# A nanobody against a CheY-like response regulator

The target was a CheY-like response regulator from Methanocella, possibly one domain of the full protein.

Target sequence: MPMIECSPACRVGIAIVEDEKELVKVYEKAFSRRKIEICFIAYDGLEAVKLYLSCTPRPHAVLMDYRLPIMNGLEATSEIKKIDPEAKVIFLSADVSVRDDAMKAGAFAFLKKPASLKEILDTVQKALGRIPAV

Starting nanobody: DVQLVESGGGVVQPGGSLRLSCVASGYTSSFLYTGWYRQAPGKEREKVAHITSSGFTEYADSAKGRFTISRDESKNTVYLQMNSLRPEDTAAYYCRAIPLDSIEWYWGQGTLVTVSS

Predicted structure:
Amino acid sequence: MPMIECSPACRVGIAIVEDEKELVKVYEKAFSRRKIEICFIAYDGLEAVKLYLSCTPRPHAVLMDYRLPIMNGLEATSEIKKIDPEAKVIFLSADVSVRDDAMKAGAFAFLKKPASLKEILDTVQKALGRIPAV
Amino acid sequence: DVQLVESGGGVVQPGGSLRLSCVASGYTSSFLYTGWYRQAPGKEREKVAHITSSGFTEYADSAKGRFTISRDESKNTVYLQMNSLRPEDTAAYYCRAIPLDSIEWYWGQGTLVTVSS
């Protein structure tokens, strides 16, 4: 697959994988206020896998929703980790029953929806290495 | 040249079973995603189930508990085992797949499933 040159900011930035466009706008605004660079935005799990693979440099972290069209977040996380075991995926789900599966797939963290913007921002900054993980 | 060929369709009574096969040829790498879709007369095509290259599966609500998707990599084949068939399962069934290193989706020709007494 041809590699796509992505913004150098991807090395220190995040990818957003979320099918609800209004929620993506909320994340964009929140991340902008904290000077968190957005590497790419994907609206389904298959798109996320393909963008992650083709991006050079790859995003430092991925904010991954569970319920997605085509491929769900667990499937996408597993495919990404298969290709890049060092990927840092922050998993978001309203369904806590998938927590163990997400962590077994190699997720960096699991957040239950609805999560506050504070919780999401704190977790994103830990994944980006801006604050210590607990 | 990538080709997907479905087989295993037919006419069965309600409560019966069928196993559909989707055989891929013309490609040597794994498909990232292989799915079964169906289209009943007058309706839009809808997903029934899919399987990823990592072996994860997902089912439409209408298929859960009755249908099982599986893969045999040695035969380049994805199966859909359909049990407890109902008249509303009557449709043309299609497989759809995308390789990891392609932007193009591939579709099979379809195989007809008819569930009637």
């Amino acid at each position: 697959m041809p590699m796509i040159e992505c913004s150098p900011a991807c090395r220190v930035g995040i990818a957003i994988v979320e099918d609800e466009k209004e929620l993506v706008k909320v994340y964009e605004k929140a991340f902008s206020r904290r000077k968190i660079e957005i590497c790419f935005i994907a609206y389904d799990g298959l798109e996320a896998v393909k963008l992650y693979l083709s991006c050079t440099p790859r995003p430092h972290a991925v904010l991954m929703d569970y319920r997605l069209p085509i491929m769900n977040g667990l499937e996408a996380t597993s495919e990404i980790k298969k290709i890049d075991p060092e990927a840092k995926v922050i998993f978001l789900s309203a369904d806590v029953s998938v927590r163990d599966d997400a962590m077994k797939a190699g997720a960096f963290a699991f957040l239950k929806k609805p999560a506050s913007l504070k919780e999401i921002l704190d977790t994103v900054q830990k994944a980006l290495g801006r604050i210590p993980a607990v | 040249d990538v080709q997907l060929v479905e087989s295993g369709g037919g006419v069965v009574q309600p409560g019966g079973s069928l196993r559909l096969s989707c055989v891929a040829s013309g490609y040597t790498s794994s498909f990232l995603y292989t799915g079964w879709y169906r289209q009943a007369p007058g309706k839009e095509r809808e997903k029934v189930a899919h399987i990823t290259s990592s072996g994860f599966t997902e089912y439409a609500d209408s298929a859960k508990g009755r249908f099982t998707i599986s893969r045999d990599e040695s035969k380049n084949t994805v199966y859909l085992q359909m049990n407890s068939l109902r008249p509303e399962d009557t449709a043309a069934y299609y497989c759809r797949a995308i390789p990891l290193d392609s932007i193009e989706w591939y579709w099979g020709q379809g195989t007809l499933v008819t569930v009637s007494s």

Nothing was measured in a lab: the structures and the effect of each mutant came from computational prediction. Residues are numbered sequentially along each chain, not by an antibody scheme.

The starting design lay across two target helices and a neighboring loop. Its CDR2 faced the helix bearing L74, E75, S78 and E79, while CDR3 met L46, K50 and L53 on the other. In CDR1, L32 reached both helices and Y33 rested against the target's loop residues I70 and M71. Each mutant was built on, and compared with, the best design up to that point, called the working design. Replacements always refer to nanobody residues.

## CDR2 beside the target's E75

F56→G was predicted to diminish binding sharply. The phenylalanine ring had covered the target's L74, E75 and S78, and without it the nanobody could not be placed reliably. Glycine probably left that surface bare and may also have loosened the loop.

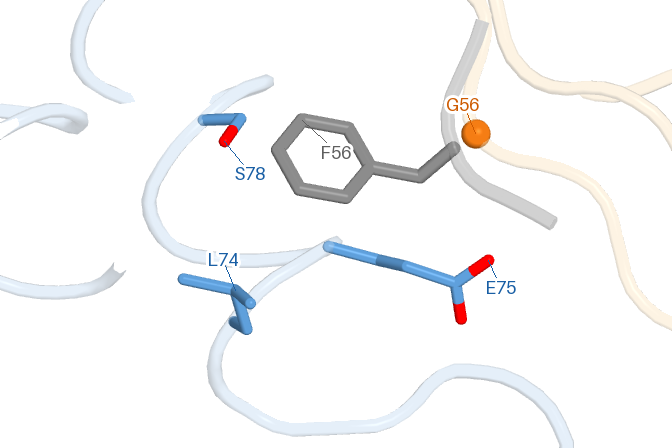
F56→G beside target L74, E75 and S78, with the old side chain in gray, the new one in orange and target residues in blue. In every panel, a dashed line is a polar contact in that particular model; only those that persist from model to model count as bonds in the text.

With E58→N, predicted affinity was higher. The glutamate had sat close to the target's E75, whereas the neutral asparagine only grazed N72 and E75. The gain likely came from relieving repulsion between two negative charges. N58 entered the working design.

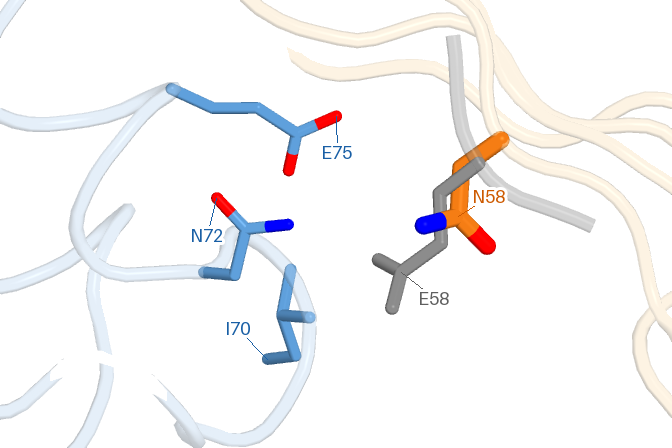
E58→N near target I70, N72 and E75.

## CDR3 around the target's K50

S102→Y was predicted to be strongly deleterious. Both residues hydrogen-bonded to the target's K50 through the backbone, so the ring added no contact. Elsewhere, the nanobody's H50 lost its close fit against target E75, and its S53 gained a hydrogen bond to target K82. These small shifts did not explain so large a drop.

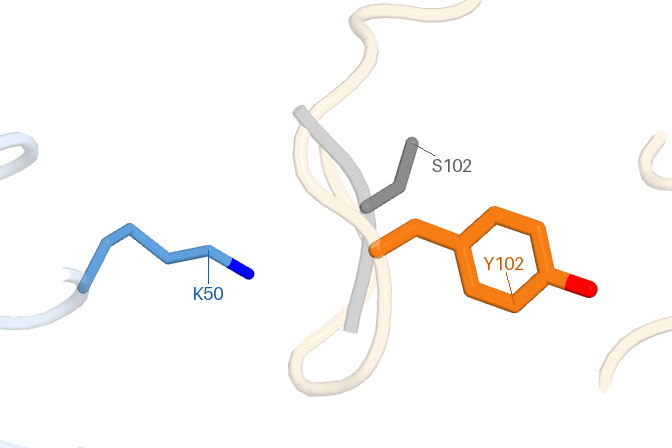
S102→Y next to target K50.

I98→W lowered predicted affinity. Tryptophan touched the target's L46 and K50, as isoleucine had, but K50 lost its contact with the nanobody's L32 and its backbone hydrogen bond with P99. The nanobody's H50 and S53 changed as in the previous mutant. The bulky ring may have crowded the lysine away from its partners.

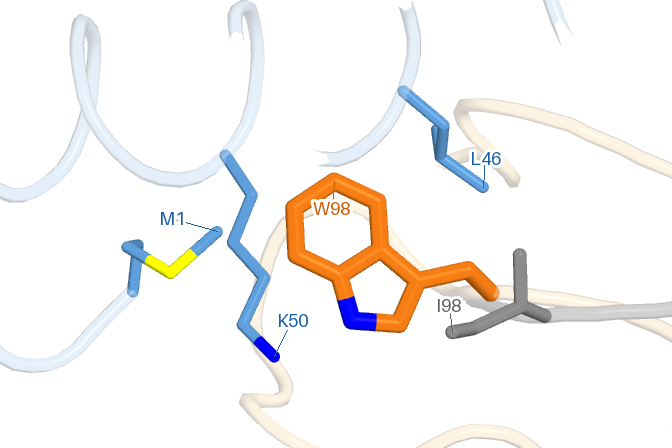
I98→W with target M1, L46 and K50.

## CDR2 along the acidic helix

H50→L + T52→N was predicted to destabilize the complex severely. H50 had hydrogen-bonded to the target's E75, and T52 had touched E75 while bonding to E79. The mutant had no dependable docked position. Leucine cannot supply histidine's hydrogen bond, a plausible cause, but the two replacements were not tested apart.

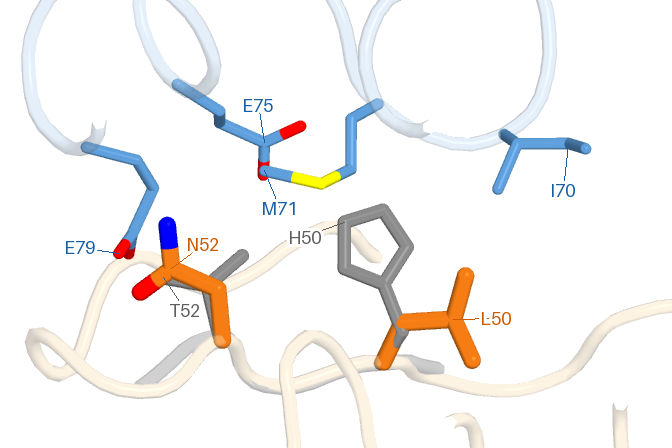
H50→L + T52→N, laid onto the earlier design's pose, with target I70, M71, E75 and E79.

F56→V was predicted to diminish binding. Valine still met the target's E75 but no longer reached L74 or S78. Together with the glycine mutant, this suggested that the position needed a side chain broad enough to span all three.

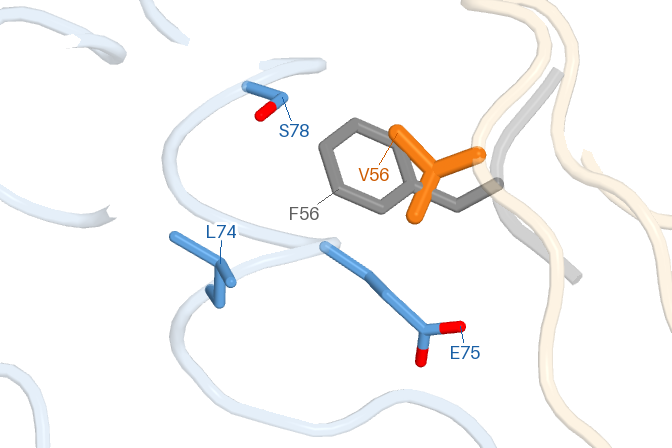
F56→V facing target L74, E75 and S78.

## CDR3 and CDR1 at the L46–K50 helix

I98→S was predicted to boost binding greatly. Isoleucine's nonpolar contacts with the target's L46 and K50 gave way to a hydrogen bond with K50. The nanobody's T52 also came against target M71, and its L100 against target L53. A small polar residue apparently suited the lysine better than isoleucine or tryptophan, perhaps letting the surrounding loops settle closer. S98 joined N58 in the working design.

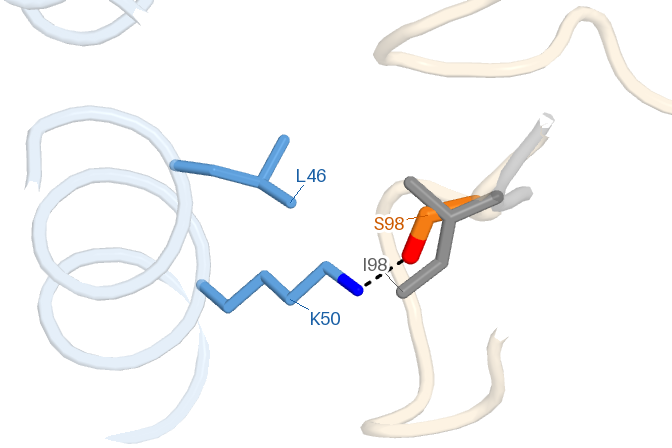
I98→S beside target L46 and K50.

For L32→T + Y33→R, predicted affinity was far lower. L32 had nestled among the target's L46, V49, K50, M71 and E79, with Y33 against I70. No trustworthy binding geometry emerged for the mutant. A short polar residue and a charged one probably matched this largely hydrophobic patch poorly, though their separate effects were unknown.

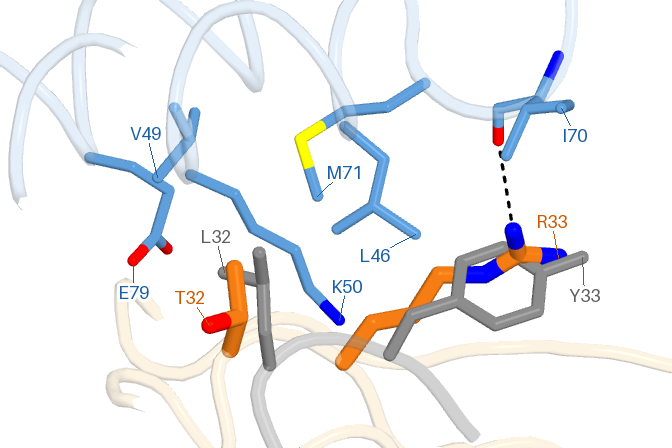
L32→T + Y33→R with target L46, V49, K50, I70, M71 and E79.

P99→G was predicted to be deleterious. The backbone hydrogen bond to the target's K50 survived, but the nanobody's L32 lost touch with target M71 and E79. Proline's rigidity may have helped hold CDR3 and the adjacent CDR1 in place.

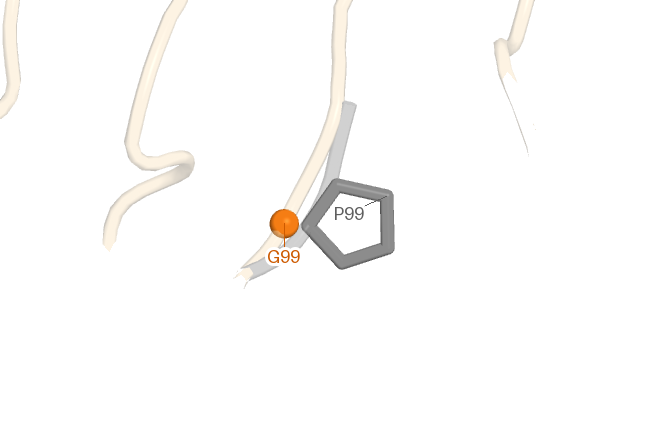
P99→G, with no target residue close enough to be drawn.

## CDR1 and CDR2 around the target's E79

L32→D + S54→P was predicted to destabilize the complex heavily. The leucine had bridged both helices, and S54 had bonded to the target's E79 through side chain and backbone. The mutant's placement was too uncertain to read contacts from. Aspartate would bring negative charge into a hydrophobic patch near E79, and proline has neither a hydroxyl nor a backbone NH to donate, so either could have been responsible.

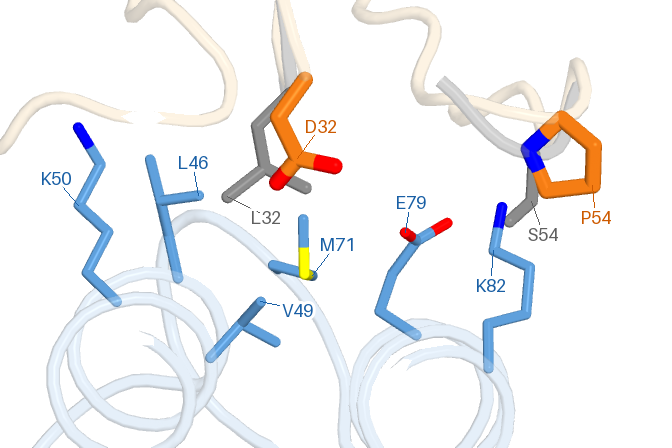
L32→D + S54→P with target L46, V49, K50, M71, E79 and K82.

T52→V + S54→T was predicted to be beneficial. Valine gave up threonine's hydrogen bond to the target's E79 but lay against M71, E75 and E79. T54 kept serine's bonds to E79, added one to S78, and fitted against S78, E79 and K82. Between the two, the nanobody's S53 gained a backbone hydrogen bond to E79. The pair seemed to improve the fit while keeping the glutamate well supplied with donors, and both were carried into the working design.

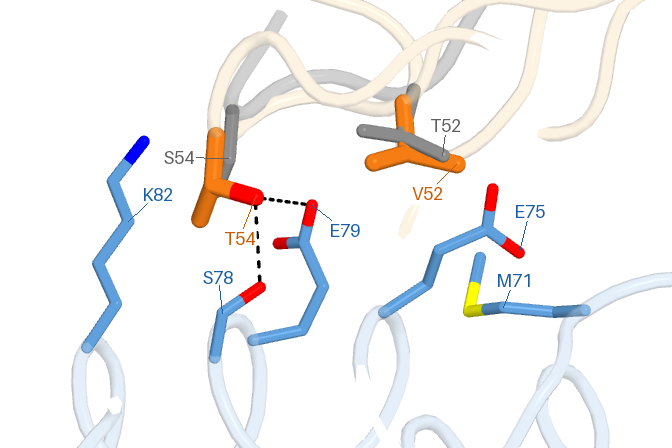
T52→V + S54→T along target M71, E75, S78, E79 and K82.

The reversion T54→S gave lower predicted affinity. Serine kept the hydrogen bonds to the target's S78 and E79 but lost the snug contact with those residues and K82, and the nanobody's S53 lost a bond to E79. This isolated a contribution from threonine's methyl group, at least with V52 present.

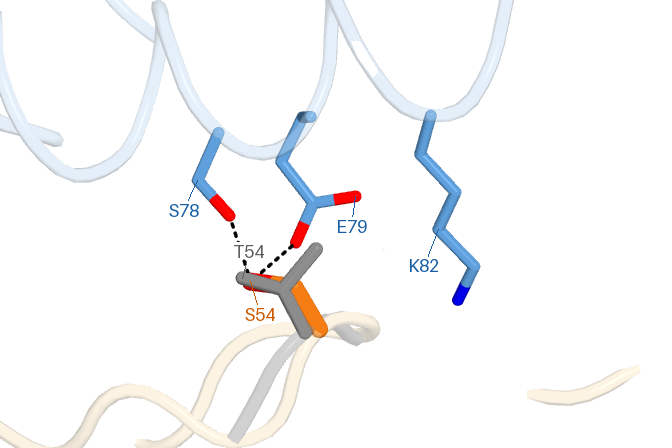
T54→S beside target S78, E79 and K82.

V52→I + T54→S was predicted to diminish binding substantially. Isoleucine touched the same target residues as valine, M71, E75 and E79, while S54 retained only its bonds to E79. Since the loss exceeded that from T54→S alone, the longer isoleucine may have nudged the loop away from S78.

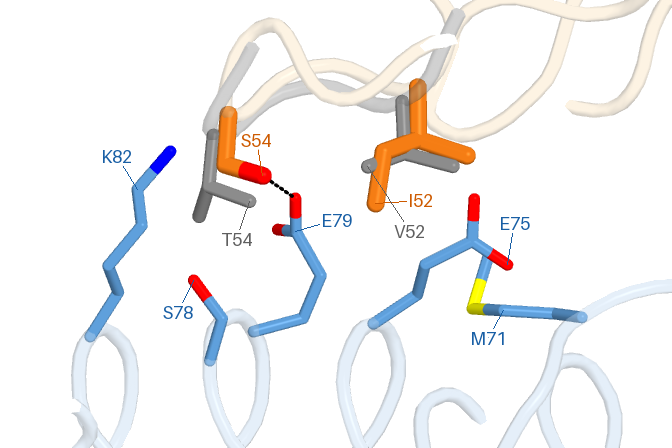
V52→I + T54→S with target M71, E75, S78, E79 and K82.

With T54→Y, predicted affinity fell steeply. Tyrosine leaned on the target's E79 and K82 and kept the backbone bond to E79, but the side-chain hydrogen bonds to S78 and E79 disappeared. The nanobody's V52 also left target E75. The ring probably held its hydroxyl too far out to stand in for threonine's.

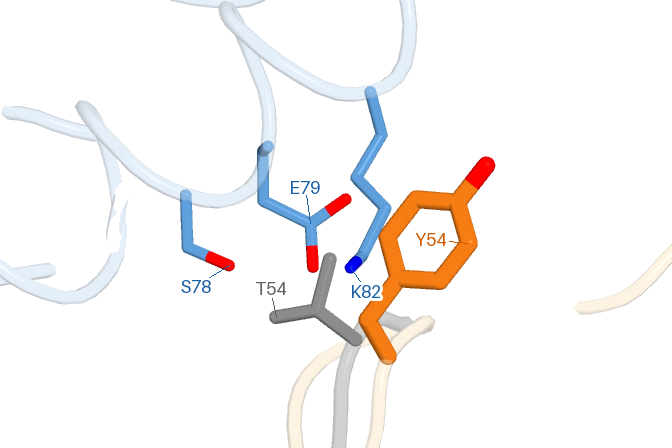
T54→Y next to target S78, E79 and K82.

L32→V + T54→N was predicted to be highly deleterious. Valine reached only the target's E79, abandoning L46, V49, K50 and M71, although the nanobody's Y33 picked up M71. Asparagine preserved the hydrogen bonds to S78 and E79 but fitted closely only against E79, and the nanobody's S53 lost its backbone bond to that residue. The shortened residue 32 looked costly, but its share could not be separated.

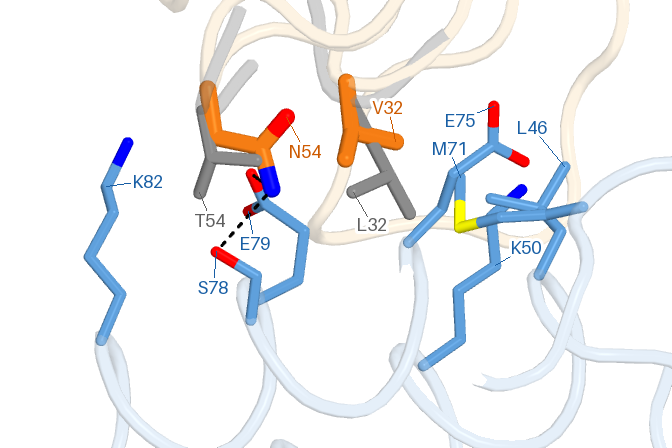
L32→V + T54→N with target L46, K50, M71, E75, S78, E79 and K82.

## CDR2 and CDR3 across both helices

T54→S + S98→I was predicted to destabilize the complex markedly. S54 again lost threonine's close fit, and the nanobody's S53 lost a bond to target E79. Isoleucine traded serine's hydrogen bond to target K50 for nonpolar contact with L46 and K50. Although the nanobody's L100 gained a backbone bond to K50, the drop was larger than for T54→S alone, consistent with the earlier preference for serine at 98.

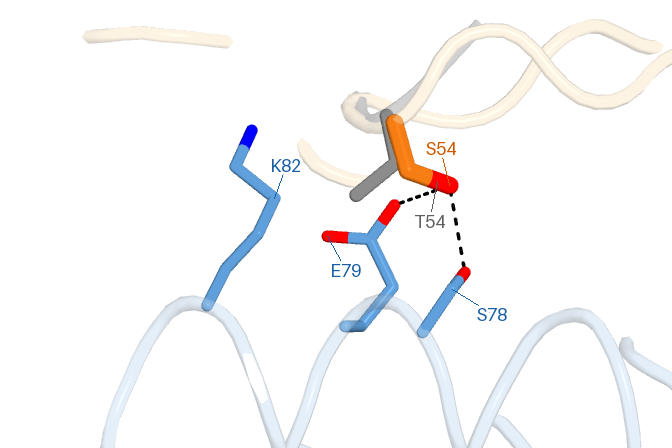
The T54→S replacement of this mutant, with target S78, E79 and K82.

For S53→Q + S98→V, predicted affinity was much lower. Glutamine kept the bonds to the target's E79 but rested against K82 where serine had hydrogen-bonded to it. Valine lost the bond to target K50 and only skimmed L46 and K50, while the nanobody's Y33 gained contact with target M71. Each replacement removed a bond to a lysine, so both may have contributed.

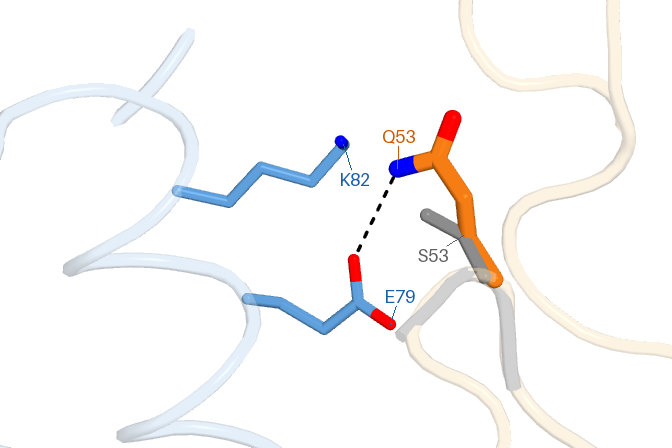
The S53→Q replacement of this mutant, with target E79 and K82.

## The interface as a whole

The best design carried T52→V + S54→T + E58→N + I98→S. Its predicted affinity was far higher than that of the starting nanobody, and its interface was modelled with confidence.

Final nanobody: DVQLVESGGGVVQPGGSLRLSCVASGYTSSFLYTGWYRQAPGKEREKVAHIVSTGFTNYADSAKGRFTISRDESKNTVYLQMNSLRPEDTAAYYCRASPLDSIEWYWGQGTLVTVSS

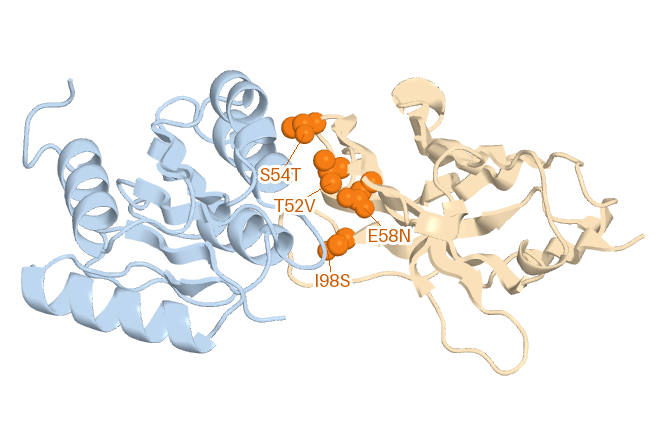
The final complex, with the target in pale blue, the nanobody in pale orange and side chains that differ from the start as orange spheres.

Along the target's E75–K82 helix, the predictions favored compact hydrogen-bonding residues flanked by nonpolar ones. Threonine at nanobody position 54 did better than serine or tyrosine, both bonding to and fitting against target S78 and E79. The nanobody's S53 and H50 bonded to the glutamates, though neither was tested alone. Position 56 favored a broad ring over target L74, position 52 valine over isoleucine, and position 58 a neutral side chain near target E75.

At the other helix, the predictions favored a small polar serine at 98 to meet the target's K50, with proline at 99 and serine at 102 supplying backbone bonds. Leucine at 32 filled the hydrophobic patch between the helices, and every mutant that replaced it fared much worse, although each carried a second replacement.

The predictions argued against negative charge beside the target's E75, hydrophobic residues at nanobody position 98, large rings at 54 or 102, glycine at 99, and shrinking the side chain at 56 or, less certainly, 32.